The target is a peptidyl-prolyl cis-trans isomerase from an actinomycete (Actinomycetota), possibly one domain of a longer protein. Enzymes of this family speed up the cis-trans flip of the peptide bond that precedes proline.

Target sequence: MTINTSKTYYAHFVTTAGSFVVKLDAQSAPITTNNFVFLAEHQFYKCVIFHRVIPGFVVQGGDPTGTGGGGPGYTIKDELPKAGNPTYPLYSLAMANTGSANTGGSQFFIVTGPSGEALPNTYSLFGQVISGQNVVKILNEAGSASGVPPTVTHRMLSVTISEA

The binder is a minibinder of 74 residues, built mostly from helices.

Starting design: MDKEAVERMKRWLKIIYPPLREMDDETLELIIELEANLRIAAQKFYFSPEERKEAKKNARKTARKLLKRLKESQ

Predicted starting complex, target first:
């Protein structure tokens, strides 16, 4: 583990829709946060699309292949939230998986509406958008009913990490 | 899978698994393709039965190519 869990980490997303910032939760999700920071610092997310976007549900990306089947070549353990009301707050960041425990890797989603807020607590919760929510709304509105492909495919130009 | 995505995955895998730096690019690309198709085939919720069936077919083809190349590289 390369992060210091006593510090606060921020992910700065620059996308074709604009920029937003996510506060990462190194305290509640240290393994997931460390993995995301590691990937971001190695430019893993550069030019990676938001490949699955369903308006009012999630904006999902982080698959370097863009197919929905890719990941970083390994998986990490889950760090699940307690079920809540909602379990996944609006504009929170969670780790996507394959429908089985401990299969997160690089794919993540941002919750954009009630359907996402009501997801079961089977996805590691590791961040919250703290600025640029208008950009996340643009990503959300670029989605499609089926989610794949979105009506407009946006991509991450960079994801950089800062600490406080 | 586009060419930029494949190049990103090759660079990334060589970082996290240094022995792959000694592997020829074509073999590594087959490994990347195989893994992606196997993961698609396993995801019942995210992919349609048709997409999963196609991924299984692609995985079988890729596995055969990969085995042939590994035998020839000895």
């Amino acid at each position: 583990m390369t992060i210091n869990t006593s510090k606060t980490y921020y992910a700065h997303f620059v996308t074709t829709a604009g920029s937003f910032v996510v506060k990462l939760d190194a305290q509640s999700a240290p393994i997931t946060t460390n993995n995301f920071v590691f990937l971001a610092e190695h430019q893993f997310y550069k030019c990676v699309i938001f490949h699955r976007v369903i308006p009012g549900f999630v904006v999902q990306g982080g698959d370097p292949t863009g197919t929905g089947g890719g990941g970083p070549g390994y998986t990490i353990k889950d760090e699940l939230p307690k079920a809540g009301n909602p379990t996944y707050p609006l504009y929170s960041l969670a780790m996507a998986n394959t429908g089985s425990a401990n299969t997160g890797g690089s794919q993540f989603f941002i919750v954009t509406g009630p359907s996402g807020e009501a997801l079961p607590n089977t996805y590691s919760l590791f961040g919250q958008v703290i600025s640029g929510q208008n950009v996340v709304k643009i990503l959300n509105e670029a989605g499609s009913a089926s989610g794949v492909p979105p009506t407009v495919t946006h991509r991450m130009l960079s994801v950089t990490i800062s600490e406080a | 899978m586009d060419k930029e995505a494949v190049e990103r995955m090759k660079r990334w895998l060589k970082i996290i698994y240094p022995p792959l730096r000694e592997m020829d690019d074509e073999t590594l690309e087959l490994i990347i393709e195989l893994e992606a198709n196997l993961r698609i085939a396993a995801q019942k919720f995210y992919f349609s039965p048709e997409e999963r069936k196609e991924a299984k077919k692609n995985a079988r083809k890729t596995a055969r190519k990969l085995l042939k190349r590994l035998k020839e590289s000895q």

Every structure and every outcome below is computed by a model, not measured at the bench.

In the starting model, helix 1 of the binder lies across a greasy patch of the target. Its Trp12 sits among the target's Phe38, Leu39, His42, Phe44 and Pro72, and its side chain also hydrogen-bonds to the backbone of Pro72. Nearby, the binder's Met1, Ala5 and Met9 rest near the target's Thr65, while Ile16 and Tyr17 reach Tyr74 and Gly73. Helix 3 and the loop after it cover a second area: Arg39 and Ile40 lie on the target's Gly69, Gln43 reaches Gly68 and Thr98, Tyr46 lies against Arg52, and Phe47 meets Gly68.

Each round makes one or two replacements in the incumbent, the best design so far. A replacement is carried forward only if the new design is predicted to be better. Try to guess each result before reading it.

Round 1: position 16

The replacement is I16K, in helix 1. In the incumbent, Ile16 rests its nonpolar side chain against the target's Tyr74. With I16K in place, the target is predicted to be engaged worse than by the incumbent, so Ile16 stays. The model does not place Lys16 reliably, so no new contacts can be read. A likely reason is that a charged side chain suits an aromatic neighbor less well than a greasy one does.

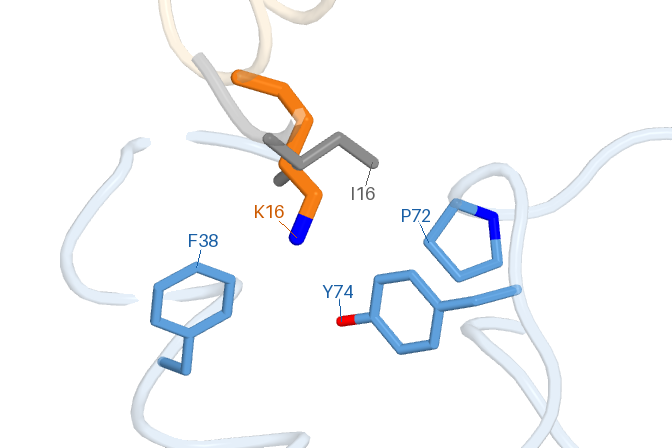
I16K in close-up, with the old side chain in gray, the new one in orange and the target's Phe38, Pro72 and Tyr74 in blue. Here and below, any dashes link polar atoms that lie close in one sampled model; a bond that most other predictions lack is treated as absent in the text.

Round 2: position 5

The replacement is A5E, near the start of helix 1. Ala5 is a small residue lying against the target's Thr65. A note for the margin: with A5E in place, the binder plausibly binds the target worse, by the model's prediction, and Ala5 stays. Again the new side chain has no dependable placement. Size is one plausible reason, since Glu is much longer than Ala.

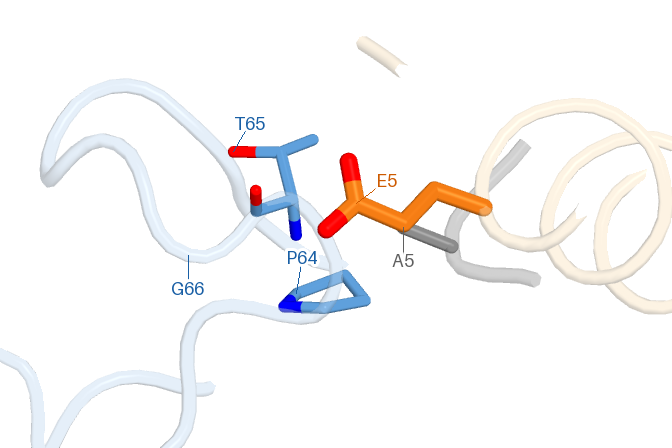
A5E in close-up, with the target's Pro64, Thr65 and Gly66.

Round 3: positions 35 and 36

Two replacements arrive together in helix 3: E35R and A36V. Glu35 has no lasting contact with the target, and Ala36 only grazes Gly69. With E35R and A36V, binding is predicted to come out much stronger than for the incumbent, and both are carried forward. Arg35 now lies on the target's Gly73 and hydrogen-bonds to its backbone. Val36 rests on Thr65 and Gly69, and the binder's Arg39 also reaches Thr98. The added contacts may explain the gain, but nothing here tells us how to divide it between the two.

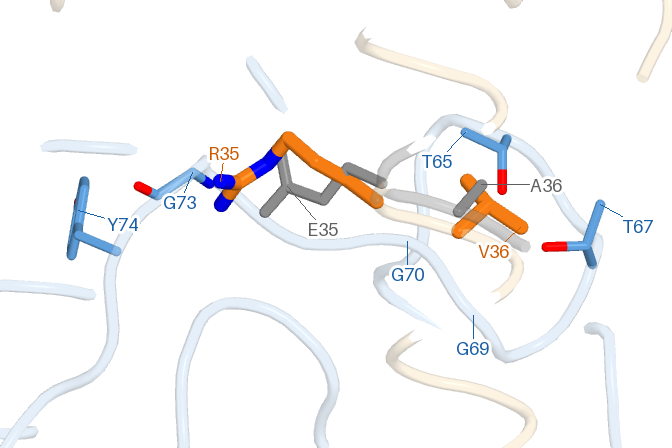
A36V and E35R in close-up, with the target's Thr65, Thr67, Gly69, Gly70, Gly73 and Tyr74.

Round 4: position 42

The replacement is A42R, at the end of helix 3. Ala42 does no more than brush the target's Thr98. The A42R form of the binder is predicted to grip the target about as tightly as the incumbent, so Ala42 stays. Arg42 makes only glancing contact with Thr98 and Thr103, although the binder's Tyr46 now also meets Gly68. The long side chain finds no firm partner, which is in keeping with the even result.

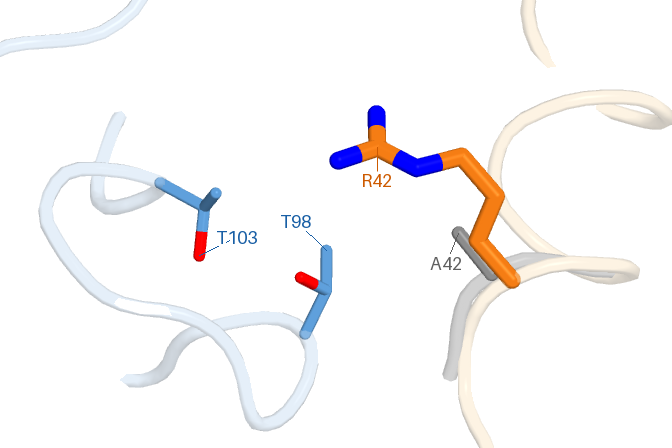
A42R in close-up, with the target's Thr98 and Thr103.

Round 5: position 15

The replacement is I15F, in helix 1, one turn or so beyond Trp12. Ile15 has no lasting contact with the target. With I15F in place, the target is predicted to be engaged better than by the incumbent, and Phe15 is carried forward. Phe15 now rests on the target's His42, and the binder's Tyr17 gains contact with Gly73. The likely reason is that a larger, aromatic side chain reaches an aromatic neighbor that Ile did not.

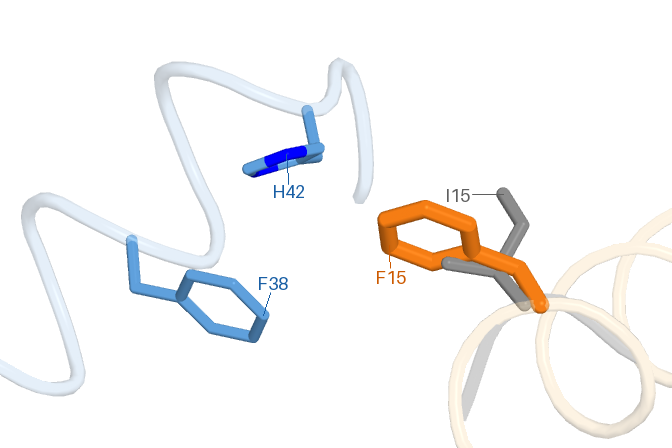
I15F in close-up, with the target's Phe38 and His42.

Round 6: position 45

The replacement is F45Y, in the loop after helix 3, where Phe45 lies on the target's Gly99. In the margin again: with F45Y in place, the binder plausibly binds the target about the same, as predicted, and Phe45 stays. Tyr45 keeps the contact with Gly99. The added hydroxyl brings no new contact, which fits a level result.

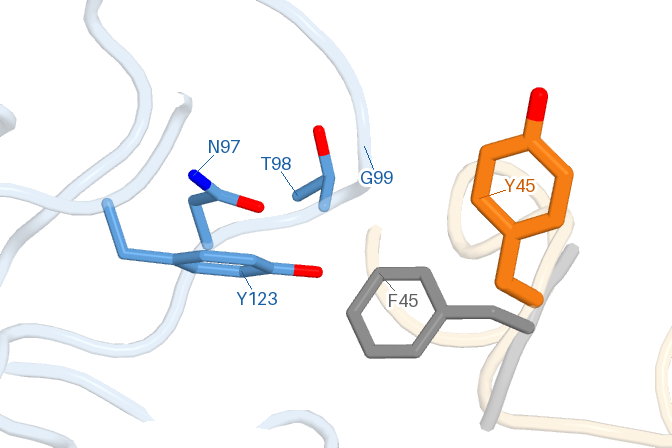
F45Y in close-up, with the target's Asn97, Thr98, Gly99 and Tyr123.

Round 7: position 5 again

The replacement is A5G. In the current incumbent, Ala5 touches the target's Pro64 and Thr65 only lightly. With A5G, predicted binding comes out about equal to the incumbent's, and Ala5 stays. Gly5 still brushes Pro64. Elsewhere, the binder's Met1 meets Thr67, the backbones of Asp2 and the target's Thr65 hydrogen-bond, and Arg8 hydrogen-bonds to the backbone of the target's Lys46. Ala's methyl group is small, so losing it probably costs little.

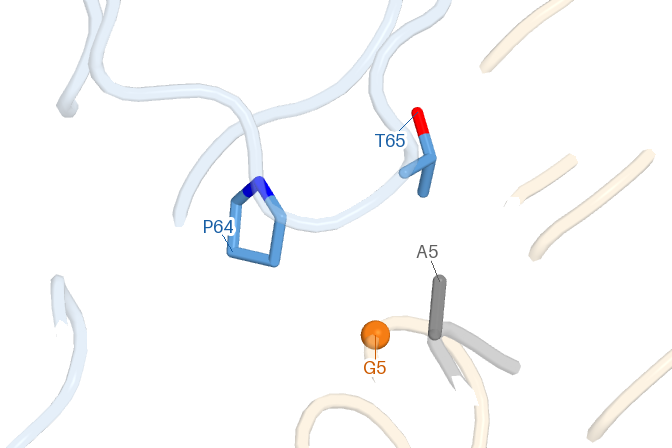
A5G in close-up, with the target's Pro64 and Thr65.

Round 8: positions 16 and 35

The replacements are I16M and R35E, made together. Ile16 now rests on the target's Phe38 and Tyr74, while Arg35 lies on Gly73 and hydrogen-bonds to its backbone. The form carrying I16M and R35E is predicted to grip the target less tightly than the incumbent, and neither is kept. Met16 keeps both of Ile16's contacts. Glu35 merely skims Gly69, and the binder's Tyr17 loses its contact with Gly73. That last loss may contribute, but the pair cannot be untangled.

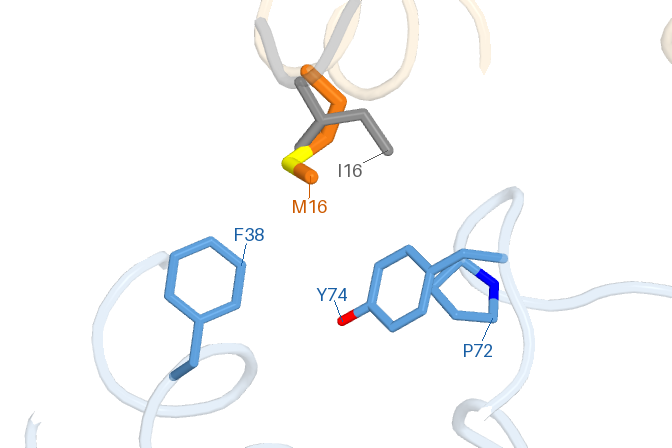
I16M in close-up, with the target's Phe38, Pro72 and Tyr74.

Round 9: positions 5 and 8

The replacements are A5L and R8Q, both in helix 1. Ala5 lightly touches the target's Pro64 and Thr65, and Arg8 lightly touches Lys46, Cys47 and Pro64. With A5L and R8Q in place, the target is predicted to be engaged much worse than by the incumbent, so both are dropped. Yet contacts are gained: Leu5 meets the target's Cys47, and Gln8 hydrogen-bonds to the backbones of the target's Gln43, Phe44 and Lys46. The binder's Met9, Phe15 and Val36 also pick up neighbors. The contacts do not explain the drop.

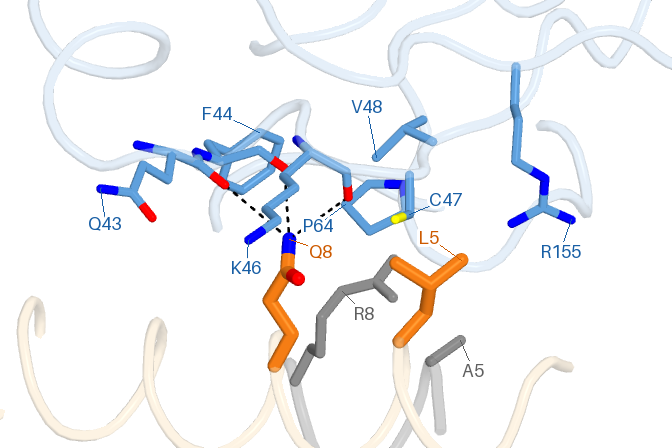
R8Q and A5L in close-up, with the target's Gln43, Phe44, Lys46, Cys47, Val48, Pro64 and Arg155.

Round 10: position 5 alone

The replacement is A5L by itself, with Arg8 left in place. Ala5's light touches on the target's Pro64 and Thr65 are as before. One more for the margin: with A5L in place, the binder plausibly binds the target worse, as predicted, and Ala5 stays. Leu5 touches the same two residues just as lightly, while Arg8 gains hydrogen bonds to the backbones of the target's Gln43 and Lys46, and Phe15 meets Phe38. The contacts again fail to show a cost, but bulk is a fair suspect, since Glu5 also fared worse and Gly5 did not.

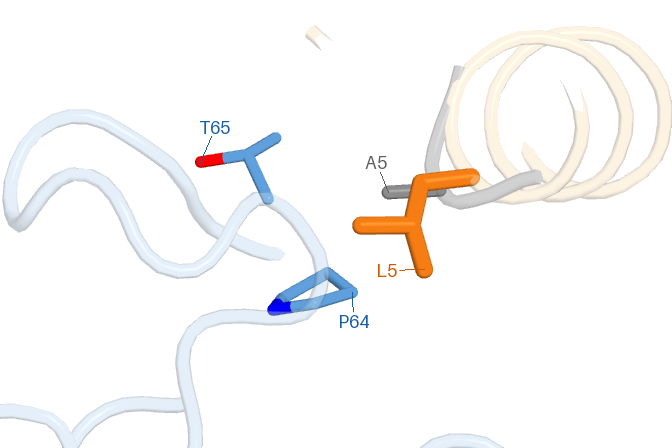
A5L in close-up, with the target's Pro64 and Thr65.

Round 11: position 35

The replacement is R35N. Arg35 lies on the target's Gly73 and hydrogen-bonds to its backbone. With R35N, predicted binding comes out about equal to the incumbent's, and Arg35 stays. The shorter Asn35 gives up Gly73 and only skims Gly69. The even result suggests that Arg35's contacts with Gly73 count for little by themselves.

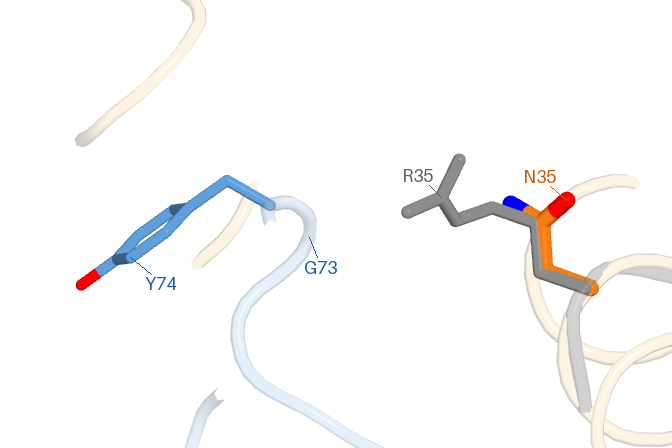
R35N in close-up, with the target's Gly73 and Tyr74.

Round 12: position 1

The replacement is M1R, at the very start of the chain, where Met1 rests on the target's Thr65. The M1R form of the binder is predicted to grip the target about as tightly as the incumbent, and Met1 stays. Arg1 has no lasting contact, and the binder's Val36 loses Thr67. In exchange, Lys44 of the binder meets Gly99 and forms a backbone-to-backbone hydrogen bond with Thr98. These gains and losses may roughly cancel.

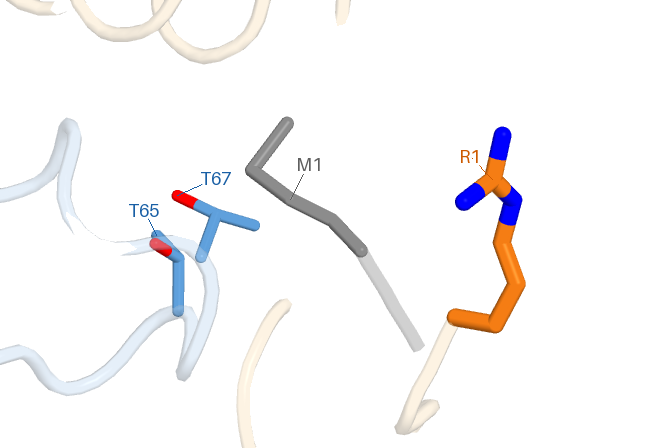
M1R in close-up, with the target's Thr65 and Thr67.

Round 13: position 8

The replacement is R8K. Arg8 lightly touches the target's Lys46, Cys47 and Pro64. With R8K in place, the target is predicted to be engaged about as well as by the incumbent, and Arg8 stays. Lys8 rests on the target's Phe44 and Pro64 and hydrogen-bonds to the backbones of Phe44 and Lys46. The two side chains share a positive charge and a long reach, which probably makes them interchangeable here.

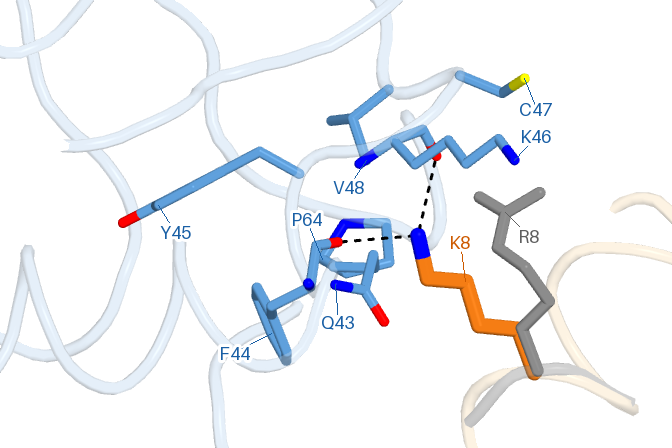
R8K in close-up, with the target's Gln43, Phe44, Tyr45, Lys46, Cys47, Val48 and Pro64.

Round 14: positions 39 and 43

The replacements are R39S and Q43E. Arg39 rests on the target's Gly69 and Thr98 and hydrogen-bonds to the backbone of Thr103. Gln43 lies on Thr98 and hydrogen-bonds to the backbone of Gly68. For the margin: with R39S and Q43E in place, the binder plausibly binds the target worse, as predicted, and both are dropped. Ser39 keeps only Gly69, now with a hydrogen bond to its backbone, and Glu43 keeps only Thr98. The lost contacts probably matter, though the two positions cannot be judged separately.

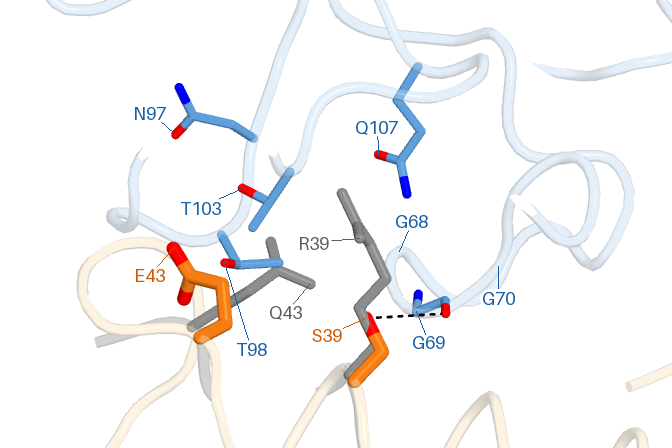
R39S and Q43E in close-up, with the target's Gly68, Gly69, Gly70, Asn97, Thr98, Thr103 and Gln107.

Round 15: position 45 again

The replacement is F45W. Phe45 still lies on the target's Gly99. With F45W, predicted binding comes out about equal to the incumbent's, and Phe45 stays. Trp45 also lies on Gly99. The larger ring adds no new partner, in line with the level result.

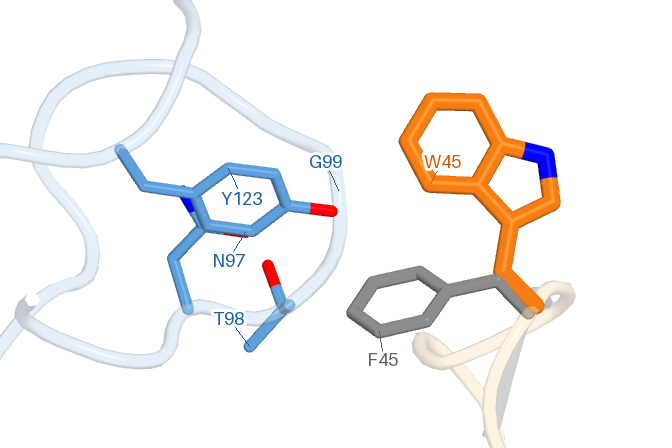
F45W in close-up, with the target's Asn97, Thr98, Gly99 and Tyr123.

Round 16: position 46

The replacement is Y46E, in the loop after helix 3. Tyr46 lies against the target's Arg52. The Y46E form of the binder is predicted to grip the target more tightly than the incumbent, and Glu46 is carried forward. Glu46 stays against Arg52, forms a salt bridge with it and hydrogen-bonds to Gln60. The binder's Gln43 trades the backbone of Gly68 for that of Asn97, Lys44 gains Thr98 and Gly99, and Val36 loses Thr67. The likeliest reason is charge: an acid now faces a basic residue.

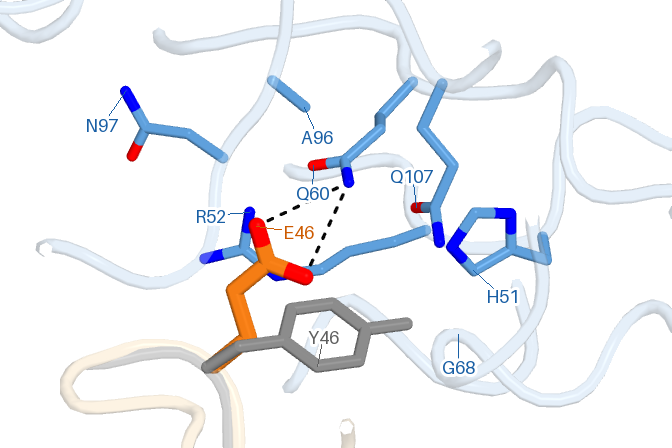
Y46E in close-up, with the target's His51, Arg52, Gln60, Gly68, Ala96, Asn97 and Gln107.

Round 17: position 17

The replacement is Y17R, just after helix 1. Tyr17 lies on the target's Gly73 and hydrogen-bonds to its backbone. With Y17R in place, the target is predicted to be engaged much worse than by the incumbent, and Tyr17 stays. Arg17 keeps the hydrogen bond but not the close contact with Gly73, and the binder's Gln43 loses its bond to Asn97. The loss of the aromatic ring is a likely reason.

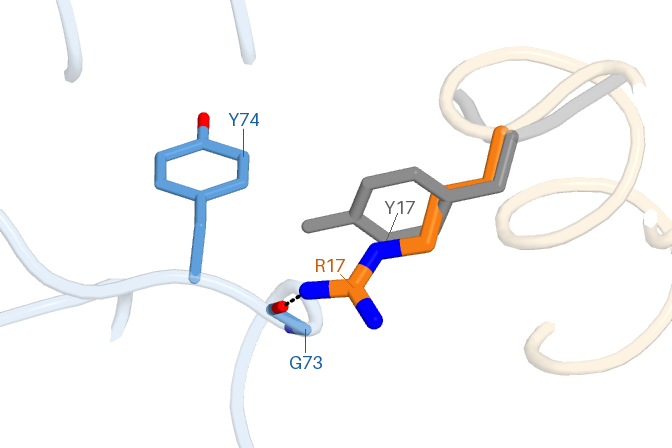
Y17R in close-up, with the target's Gly73 and Tyr74.

Round 18: position 45 once more

The replacement is F45T. Phe45 lies on the target's Gly99, as before. A margin note: with F45T in place, the binder plausibly binds the target about the same, as predicted, and Phe45 stays. Thr45 loses Gly99 and only grazes Arg52, Thr98 and Tyr123. The result suggests that the aromatic contact at this position adds little.

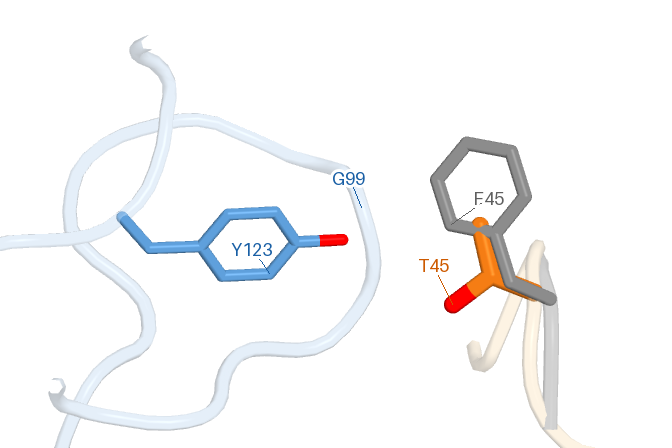
F45T in close-up, with the target's Gly99 and Tyr123.

The final design

The last incumbent is the best design overall. It carries I15F, E35R, A36V and Y46E, and it is predicted to bind much better than the starting design.

Final design: MDKEAVERMKRWLKFIYPPLREMDDETLELIIELRVNLRIAAQKFEFSPEERKEAKKNARKTARKLLKRLKESQ

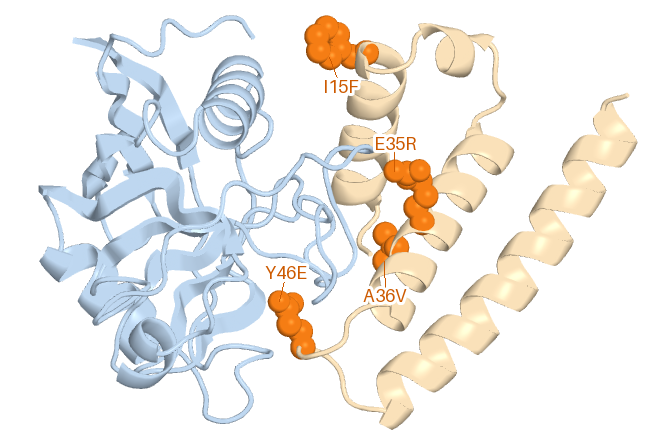
The whole final complex, with the target in pale blue, the binder in pale orange and the side chains that differ from the start as orange spheres.

What this target wants from a binder

The predictions favor a greasy, aromatic face on helix 1. Trp12 has the richest set of contacts, among Phe38, Leu39, His42, Phe44 and Pro72 of the target, though no round tests it. Phe at 15 helps by reaching His42, and Tyr at 17 is worth protecting beside Gly73, since Arg there costs a great deal. Position 16 favors a nonpolar residue over Lys. Met there is unsettled, because it was tried only alongside R35E.

Position 5 wants to stay small: Ala and Gly do equally well, while Glu and Leu both cost. At position 8, Arg and Lys are equivalent. Gln is doubtful, having appeared only with Leu5.

On helix 3, Arg35 and Val36 together bring a large predicted gain, but their shares are unknown, and Asn does as well as Arg at 35. Arg39 and Gln43 are best kept as a pair, since they were changed only together. In the loop, an acid at 46 suits the target's Arg52.

Positions 1, 42 and 45 tolerate the changes tried, so they offer freedom for other design goals. The broader caution is that extra contacts do not guarantee a better prediction, as Leu5 shows.